# A helical minibinder on a thermonuclease family protein

## How the binder sat

Our starting design was a helical minibinder of 77 residues, set against a thermonuclease family protein from Oscillatoriales. Every structure here was computed, and every verdict on binding came from a predicted score for the interface, with nothing measured.

The target: MNIQRVLSGQTLEVAAVQNQADSNIKVQLIGVSAPDLRQRPWGELAKERLQEMIGEKPVLLESDLEPKDQFDRQLAYVWQDGKLLNEQVLREGLALFRPRSLNRKYDERLERAQEYARVMGLGIWNPDQALRLPPEQFRQQYR

The starting binder: MSFKSLREEYRYFGKEFIDSMKEEGFSEKSIKAAKEAHEEAKTKSPSDIQYLVYRGVKESGEYKKLKKLLRKIVLGE

The predicted pose of the binder on its target:
Amino acid sequence: MNIQRVLSGQTLEVAAVQNQADSNIKVQLIGVSAPDLRQRPWGELAKERLQEMIGEKPVLLESDLEPKDQFDRQLAYVWQDGKLLNEQVLREGLALFRPRSLNRKYDERLERAQEYARVMGLGIWNPDQALRLPPEQFRQQYR
Amino acid sequence: MSFKSLREEYRYFGKEFIDSMKEEGFSEKSIKAAKEAHEEAKTKSPSDIQYLVYRGVKESGEYKKLKKLLRKIVLGE
Repeated sequence: MNIQRVLSGQTLEVAAVQNQADSNIKVQLIGVSAPDLRQRPWGELAKERLQEMIGEKPVLLESDLEPKDQFDRQLAYVWQDGKLLNEQVLREGLALFRPRSLNRKYDERLERAQEYARVMGLGIWNPDQALRLPPEQFRQQYR
Repeated sequence: MSFKSLREEYRYFGKEFIDSMKEEGFSEKSIKAAKEAHEEAKTKSPSDIQYLVYRGVKESGEYKKLKKLLRKIVLGE
């Protein structure tokens, strides 16, 4: 599937029908809690880096036990060239690992990616530019 | 040892981790910074613990040494 655009460090827009631009759907990366776009600098940096990782290449979407969330948004593991982008985003310190109760297929792999980023002080784990407020807590405070 | 949640991360930087820092010869300044960050974590979100420990240890000049210890303990290197 071809990515139409990256909306955040955890959300992609893809064409649901190959030849129909008005068929675009939003896909959220399973296990990834990216900074809100309003959380500077990491909100925009995570979005930009995910776009850079994808480039103009197609991706493969893989569902887990819960293919959609309570807001009817599609949930997926996103693969490109044998790489799990959910993992890469975490490994570069662009998001927090956020496990879900039923979508756990790659949880160990995703948790280890976050551990790597934390230990190496990458991205949001850099003490000079740390993300100190988790994205969900930020959204609760800034409705 | 691995991180499974932010609460486990909090425990990881607790007394047992501070004892490891002492065994590895960290300065009293670094150990004090880690203890103070750990105490402040009781009133702050778990995500702040990492920031406070790393920044406190960085300000005492032992950030590279802390990363080496964590790579050994957490990443198995």

The binder's helix 4 lay along the target's R118 and the loop from W125 to R132. Its helix 5 covered the target's E115, Y116, V119 and M120, while helix 1 approached the target's E111. Each mutant was built from, and compared with, the best design so far, which we will call the reference. Replacements always refer to the binder.

## Helix 1 and the faces of helices 4 and 5

F3Y ranked better than the start and became the reference. Neither ring at this helix 1 position touched the target steadily. Nearby, the binder's K4 left the target's E111, and its R7 came close to the target's like-charged R112, so the contacts did not explain the gain.

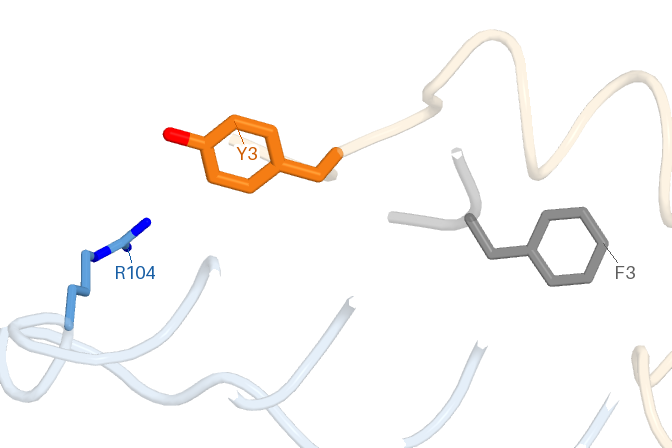
F3Y near the target's R104, with the old binder laid onto the new pose, the old side chain gray, the new one orange and the target blue. Each close-up shows one of several predicted models, with close polar atoms joined by dashes; the text goes by what most predictions agree on, which may be fewer bonds.

With P46A+L70R+L75I, predicted affinity fell steeply, and the complex could not be modelled with confidence. The binder's P46 had only grazed the target's R118 and W125, but its L70 and L75 had both rested on the target's V119. A charge and a differently branched side chain may have spoiled that hydrophobic fit, though we could not single out a cause.

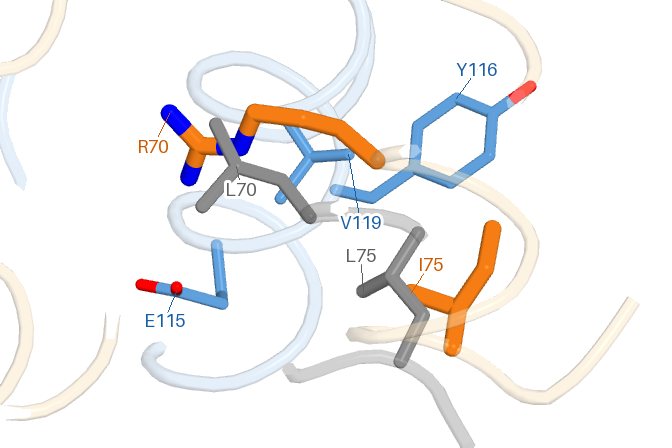
L75I and L70R beside the target's E115, Y116 and V119.

F13L+S47D+Y54R scored far below the reference, again without a reliable placement. The binder's F13 had made no lasting contact. Its S47 had met the target's W125 and hydrogen-bonded to the L131 backbone, while its Y54 had lain on the target's P127 and bonded to the backbone of R118 and V119. Putting charges at those closely fitted helix 4 sites was plausibly costly.

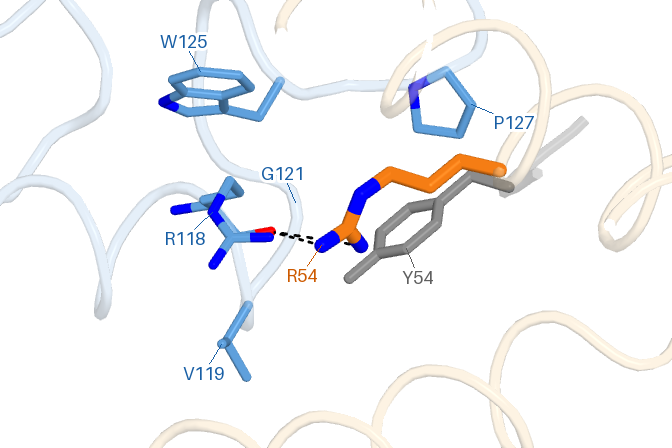
Y54R among the target's R118, V119, W125 and P127.

Q50E was far inferior by the score, and its position on the target became uncertain. In helix 4, Q50 had packed against the target's R118 and W125, hydrogen-bonding to both the side chain and the backbone of R118. Glutamate might seem a natural partner for arginine, but it cannot donate a hydrogen bond to a backbone carbonyl as glutamine can.

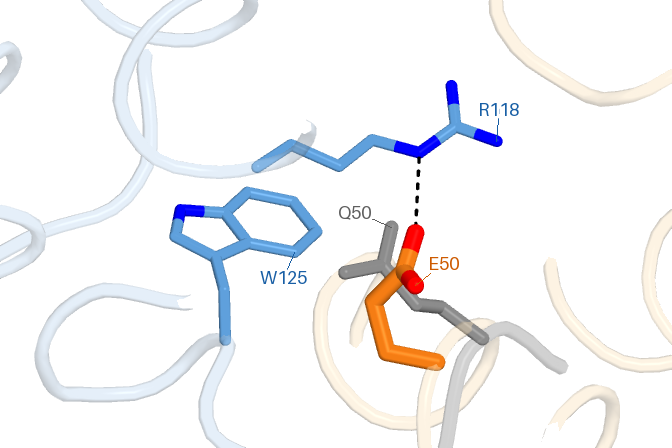
Q50E next to the target's R118 and W125.

R11N+Y54F+Y63L ranked worse. The binder's N11 no longer held a positive charge near the target's R118, and its Y12 and K67 gained hydrogen bonds to the target. However, F54 kept only the packing on the target's P127, losing the backbone bonds, and L63 scarcely reached that proline, on which Y63 had rested.

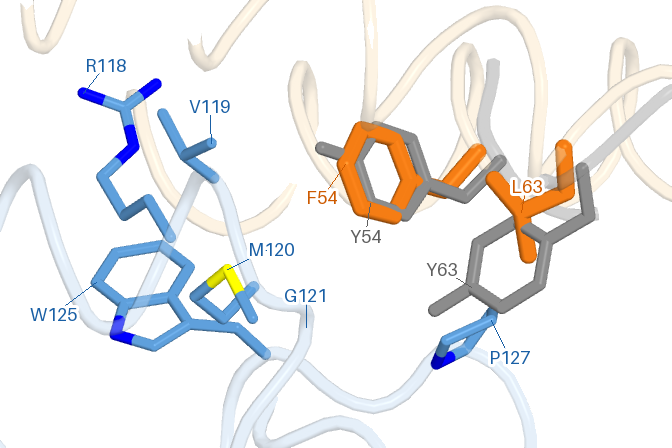
Y54F and Y63L around the target's R118, V119, M120 and P127.

Predicted affinity dropped sharply with Q50I, which yielded no trustworthy complex. Isoleucine offers a hydrophobic surface to the target's W125, but its side chain cannot make glutamine's hydrogen bonds to the target's R118.

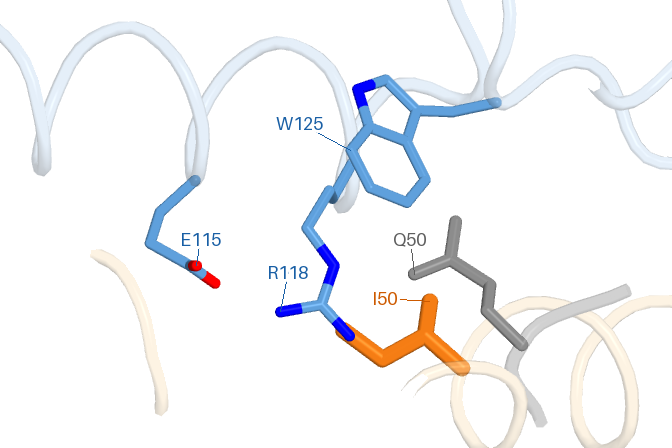
Q50I with the target's E115, R118 and W125.

R11D+K67E+L75F ranked far worse and could not be placed reliably. It reversed the binder's charge both near the target's R118 and where K67 had lain against the target's M120. It also put a rigid ring where L75 had fitted against the target's Y116 and V119. Any of these could have contributed.

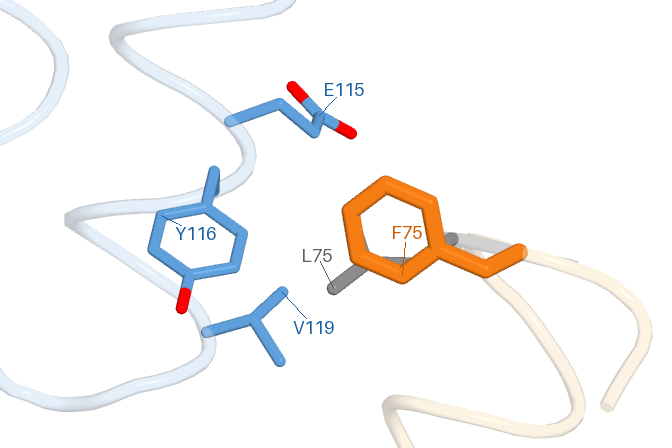
L75F, laid onto the earlier design's pose, by the target's E115, Y116 and V119.

Y54F alone scored below the reference. The ring still sat on the target's P127, but the bonds to the backbone of R118 and V119 disappeared, as did the contact of the binder's S45 with the target's P134. Since only a hydroxyl was removed, we could infer that this group helped anchor helix 4.

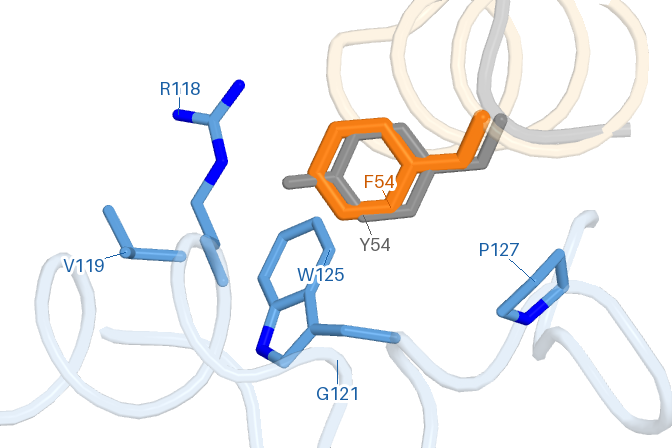
Y54F facing the target's R118, V119 and P127.

Q50L was also inferior by the score, by a wide margin and with no dependable pose. Leucine suits a helix better than isoleucine, yet it fared similarly. With glutamate failing too, the likely requirement beside the target's R118 was an amide that both donates and accepts hydrogen bonds.

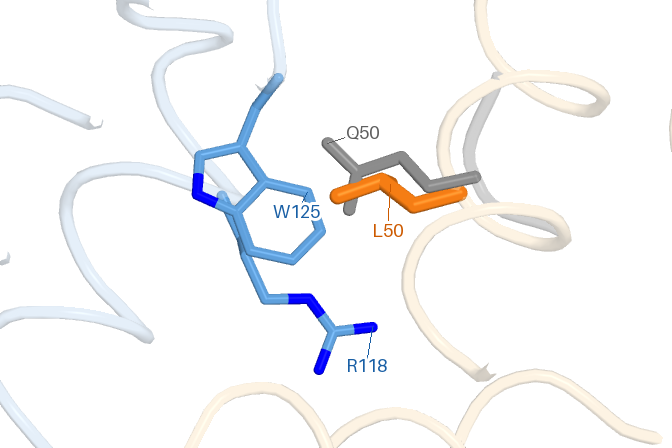
Q50L, laid onto the earlier design's pose, near the target's R118 and W125.

## Along the target's loop from P127 to Q137

For D48N, predicted affinity fell a long way, and the model could not settle on a complex. In helix 4, D48 had formed a salt bridge with the target's R132. Asparagine keeps nearly the same shape without the charge, which suggested that the charge itself mattered.

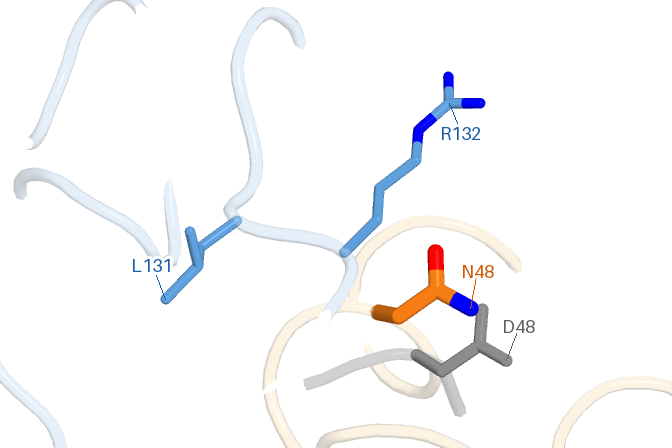
D48N alongside the target's L131 and R132.

Y3F+K44P+Y63L scored above the reference and took its place. Position 3 returned to phenylalanine, still without steady contact. In the binder's loop, P44 brushed the target's Q137, where K44 had held no stable contact, and L63 had less contact with the target's P127 than Y63. Proline may have stiffened the loop, but the contacts explained little, and no single replacement could take the credit.

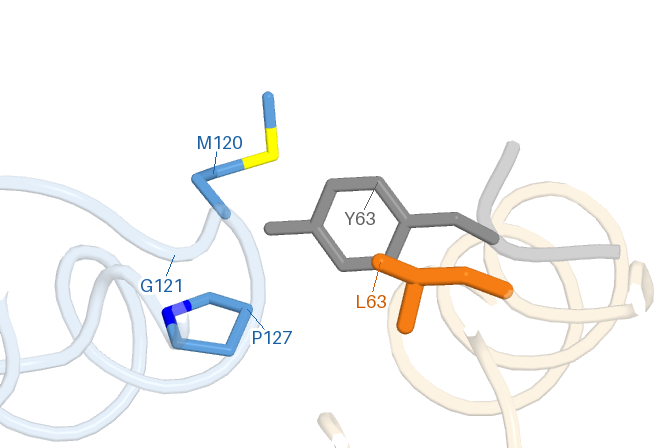
Y63L close to the target's M120, G121 and P127.

K58E ranked far worse, leaving the binder's placement in doubt. In helix 4, K58 had formed a salt bridge with the target's D128. The reversal would set one acid against another, probably turning attraction into repulsion.

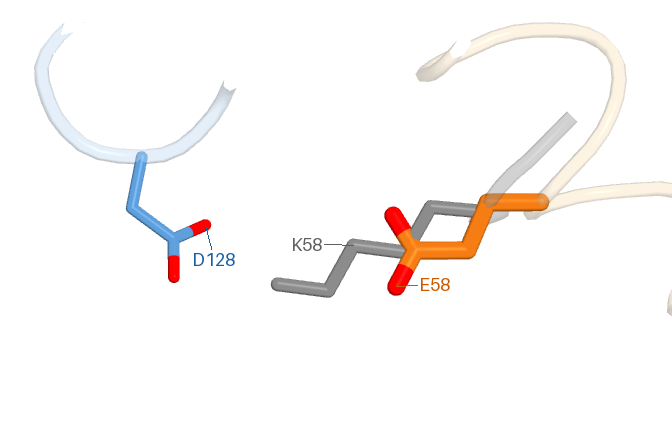
K58E opposite the target's D128.

F13T+Y51S+K67I scored far below the reference and gave no credible pose. The binder's F13 and K67 had touched the target only lightly in this reference, whereas its Y51 had spread across the target's P127, A130 and R132. Serine is too small to cover that surface, making it the natural suspect, although it was never tested alone.

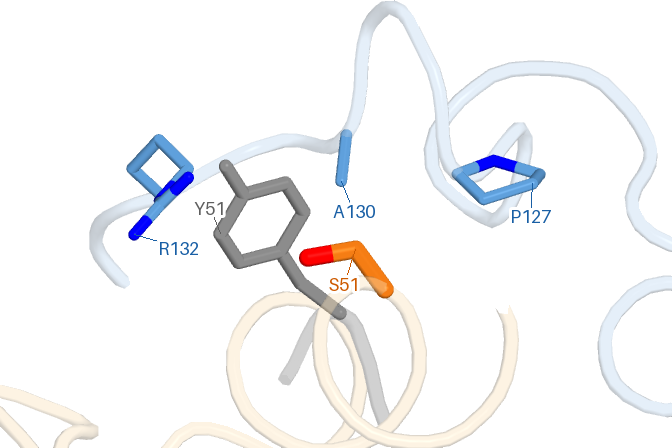
Y51S over the target's P127, A130 and R132.

K42Y+T43R+L52K was far inferior by the score, and its complex was unresolved. The binder's K42 had had no steady partner, T43 had leaned on the target's Q137, and L52 had just reached the target's R132. New positive charges near that arginine may have been repelled, or the loss of leucine may have unsettled the binder's own fold.

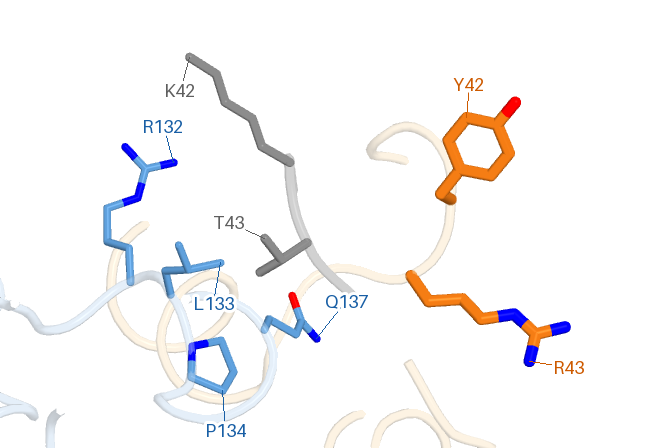
T43R and K42Y, laid onto the earlier design's pose, near the target's R132, P134 and Q137.

## Around the target's helix and P127

With R11M, predicted affinity rose greatly, and this mutant became the reference. In the preceding reference, R11 of helix 1 had formed a salt bridge with the target's E111. M11 instead packed on the target's R118 and V119, and its backbone hydrogen-bonded to R118. The binder's K4 took over the bridge to E111, though its E8 also drew near that acid. A flexible, uncharged side chain apparently suited the valine and the hydrocarbon stem of the arginine.

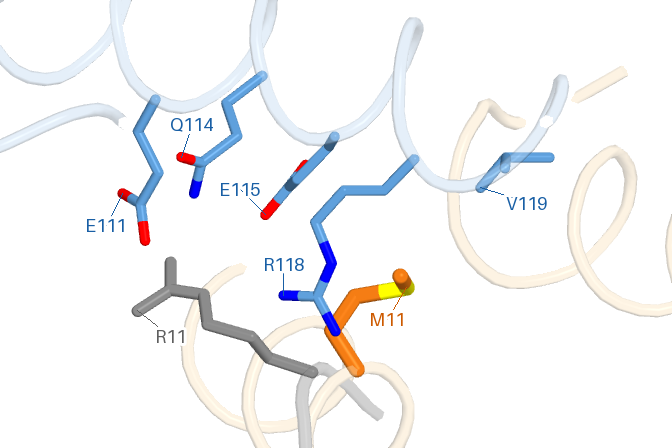
R11M amid the target's E111, E115, R118 and V119.

R55V ranked far worse, although both side chains made only glancing contact with the target's P127. Elsewhere the binder's Y51 lost its hold on P127 and its K4 lost the bridge to the target's E111, while M11 and S47 gained contacts. Valine is a poor helix former and may have shifted helix 4, but the local contacts did not account for so large a fall.

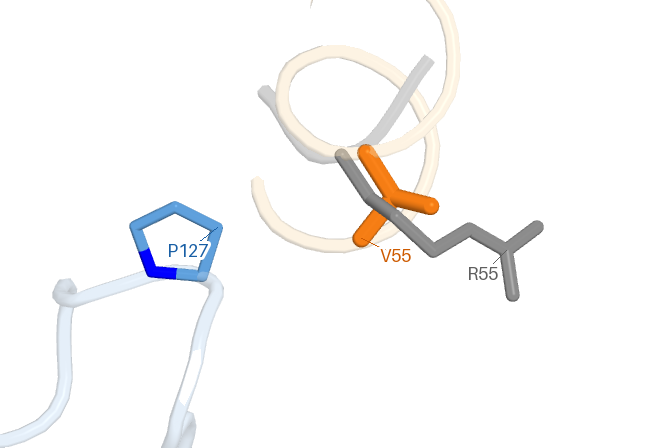
R55V beside the target's P127.

L75W scored far below the reference. The tryptophan kept leucine's contacts with the target's Y116 and V119, reached M120 and hydrogen-bonded to E115. Meanwhile, the binder's R71 came off the target's V119 and M120, and its K4 lost the bridge to E111. The larger ring seemed to win its contacts at a neighbour's expense.

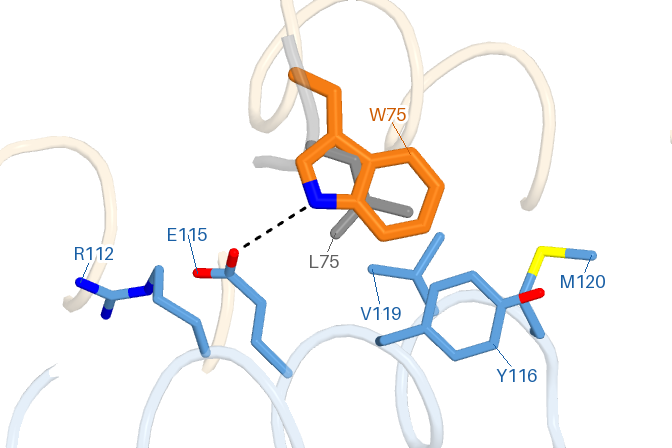
L75W against the target's E115, Y116, V119 and M120.

K67W was much inferior by the score, with no convincing arrangement of the two chains. In helix 5, K67 had lain along the target's M120 and hydrogen-bonded to its backbone. A bulky ring probably could not reproduce that combination of slender chain and polar tip.

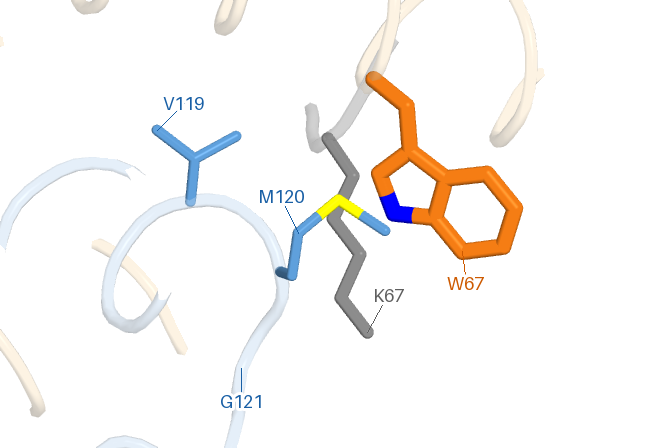
K67W by the target's V119, M120 and G121.

Predicted affinity fell heavily for S47E+D48E+Y54R, whose pose was likewise uncertain. It enlarged the binder's small residue against the target's W125, lengthened the acid paired with the target's R132, and removed the tyrosine from the target's P127. Keeping the charge at position 48 did not rescue the combination, but the effects could not be separated.

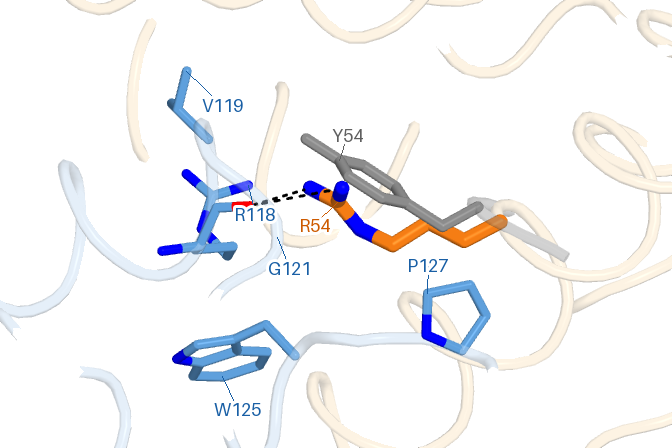
Y54R with the target's R118, V119, W125 and P127.

## What the target asks of a binder

The best design carried R11M+K44P+Y63L relative to the start. It ranked far better than the starting design, with a confidently predicted interface.

Its sequence: MSFKSLREEYMYFGKEFIDSMKEEGFSEKSIKAAKEAHEEAKTPSPSDIQYLVYRGVKESGELKKLKKLLRKIVLGE

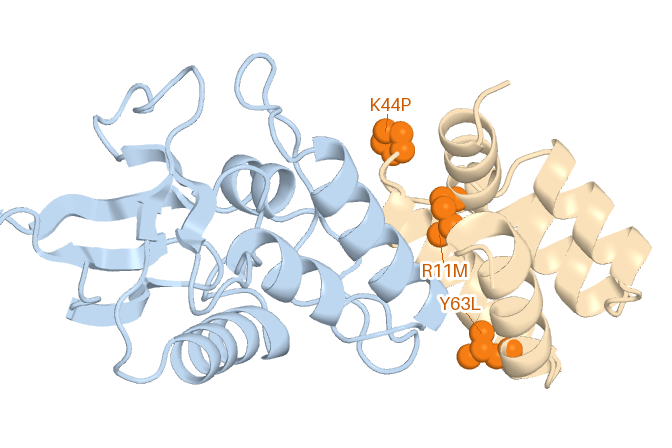
The whole final complex, with the target pale blue, the binder pale orange and the side chains that differ from the start as orange spheres.

The predictions favored a polar centre on the binder's helix 4: an amide at Q50 for the target's R118, and a tyrosine at Y54 to reach the target's backbone while covering P127. Complementary charges flanked it, with the binder's D48 paired to the target's R132 and its K58 to the target's D128. The binder's Y51 supplied a broad ring against the target's loop, though its importance was tested only in combination.

Around the target's V119, the predictions favored hydrophobic side chains of moderate size, with methionine at binder position 11 and leucines retained at 70 and 75. They also favored keeping the binder's K67 along the target's M120. They weighed against neutralizing D48, reversing the charge of K58, giving up the hydrogen bonds of Q50 or Y54, putting valine at 55, and crowding helix 5 with tryptophan at 67 or 75.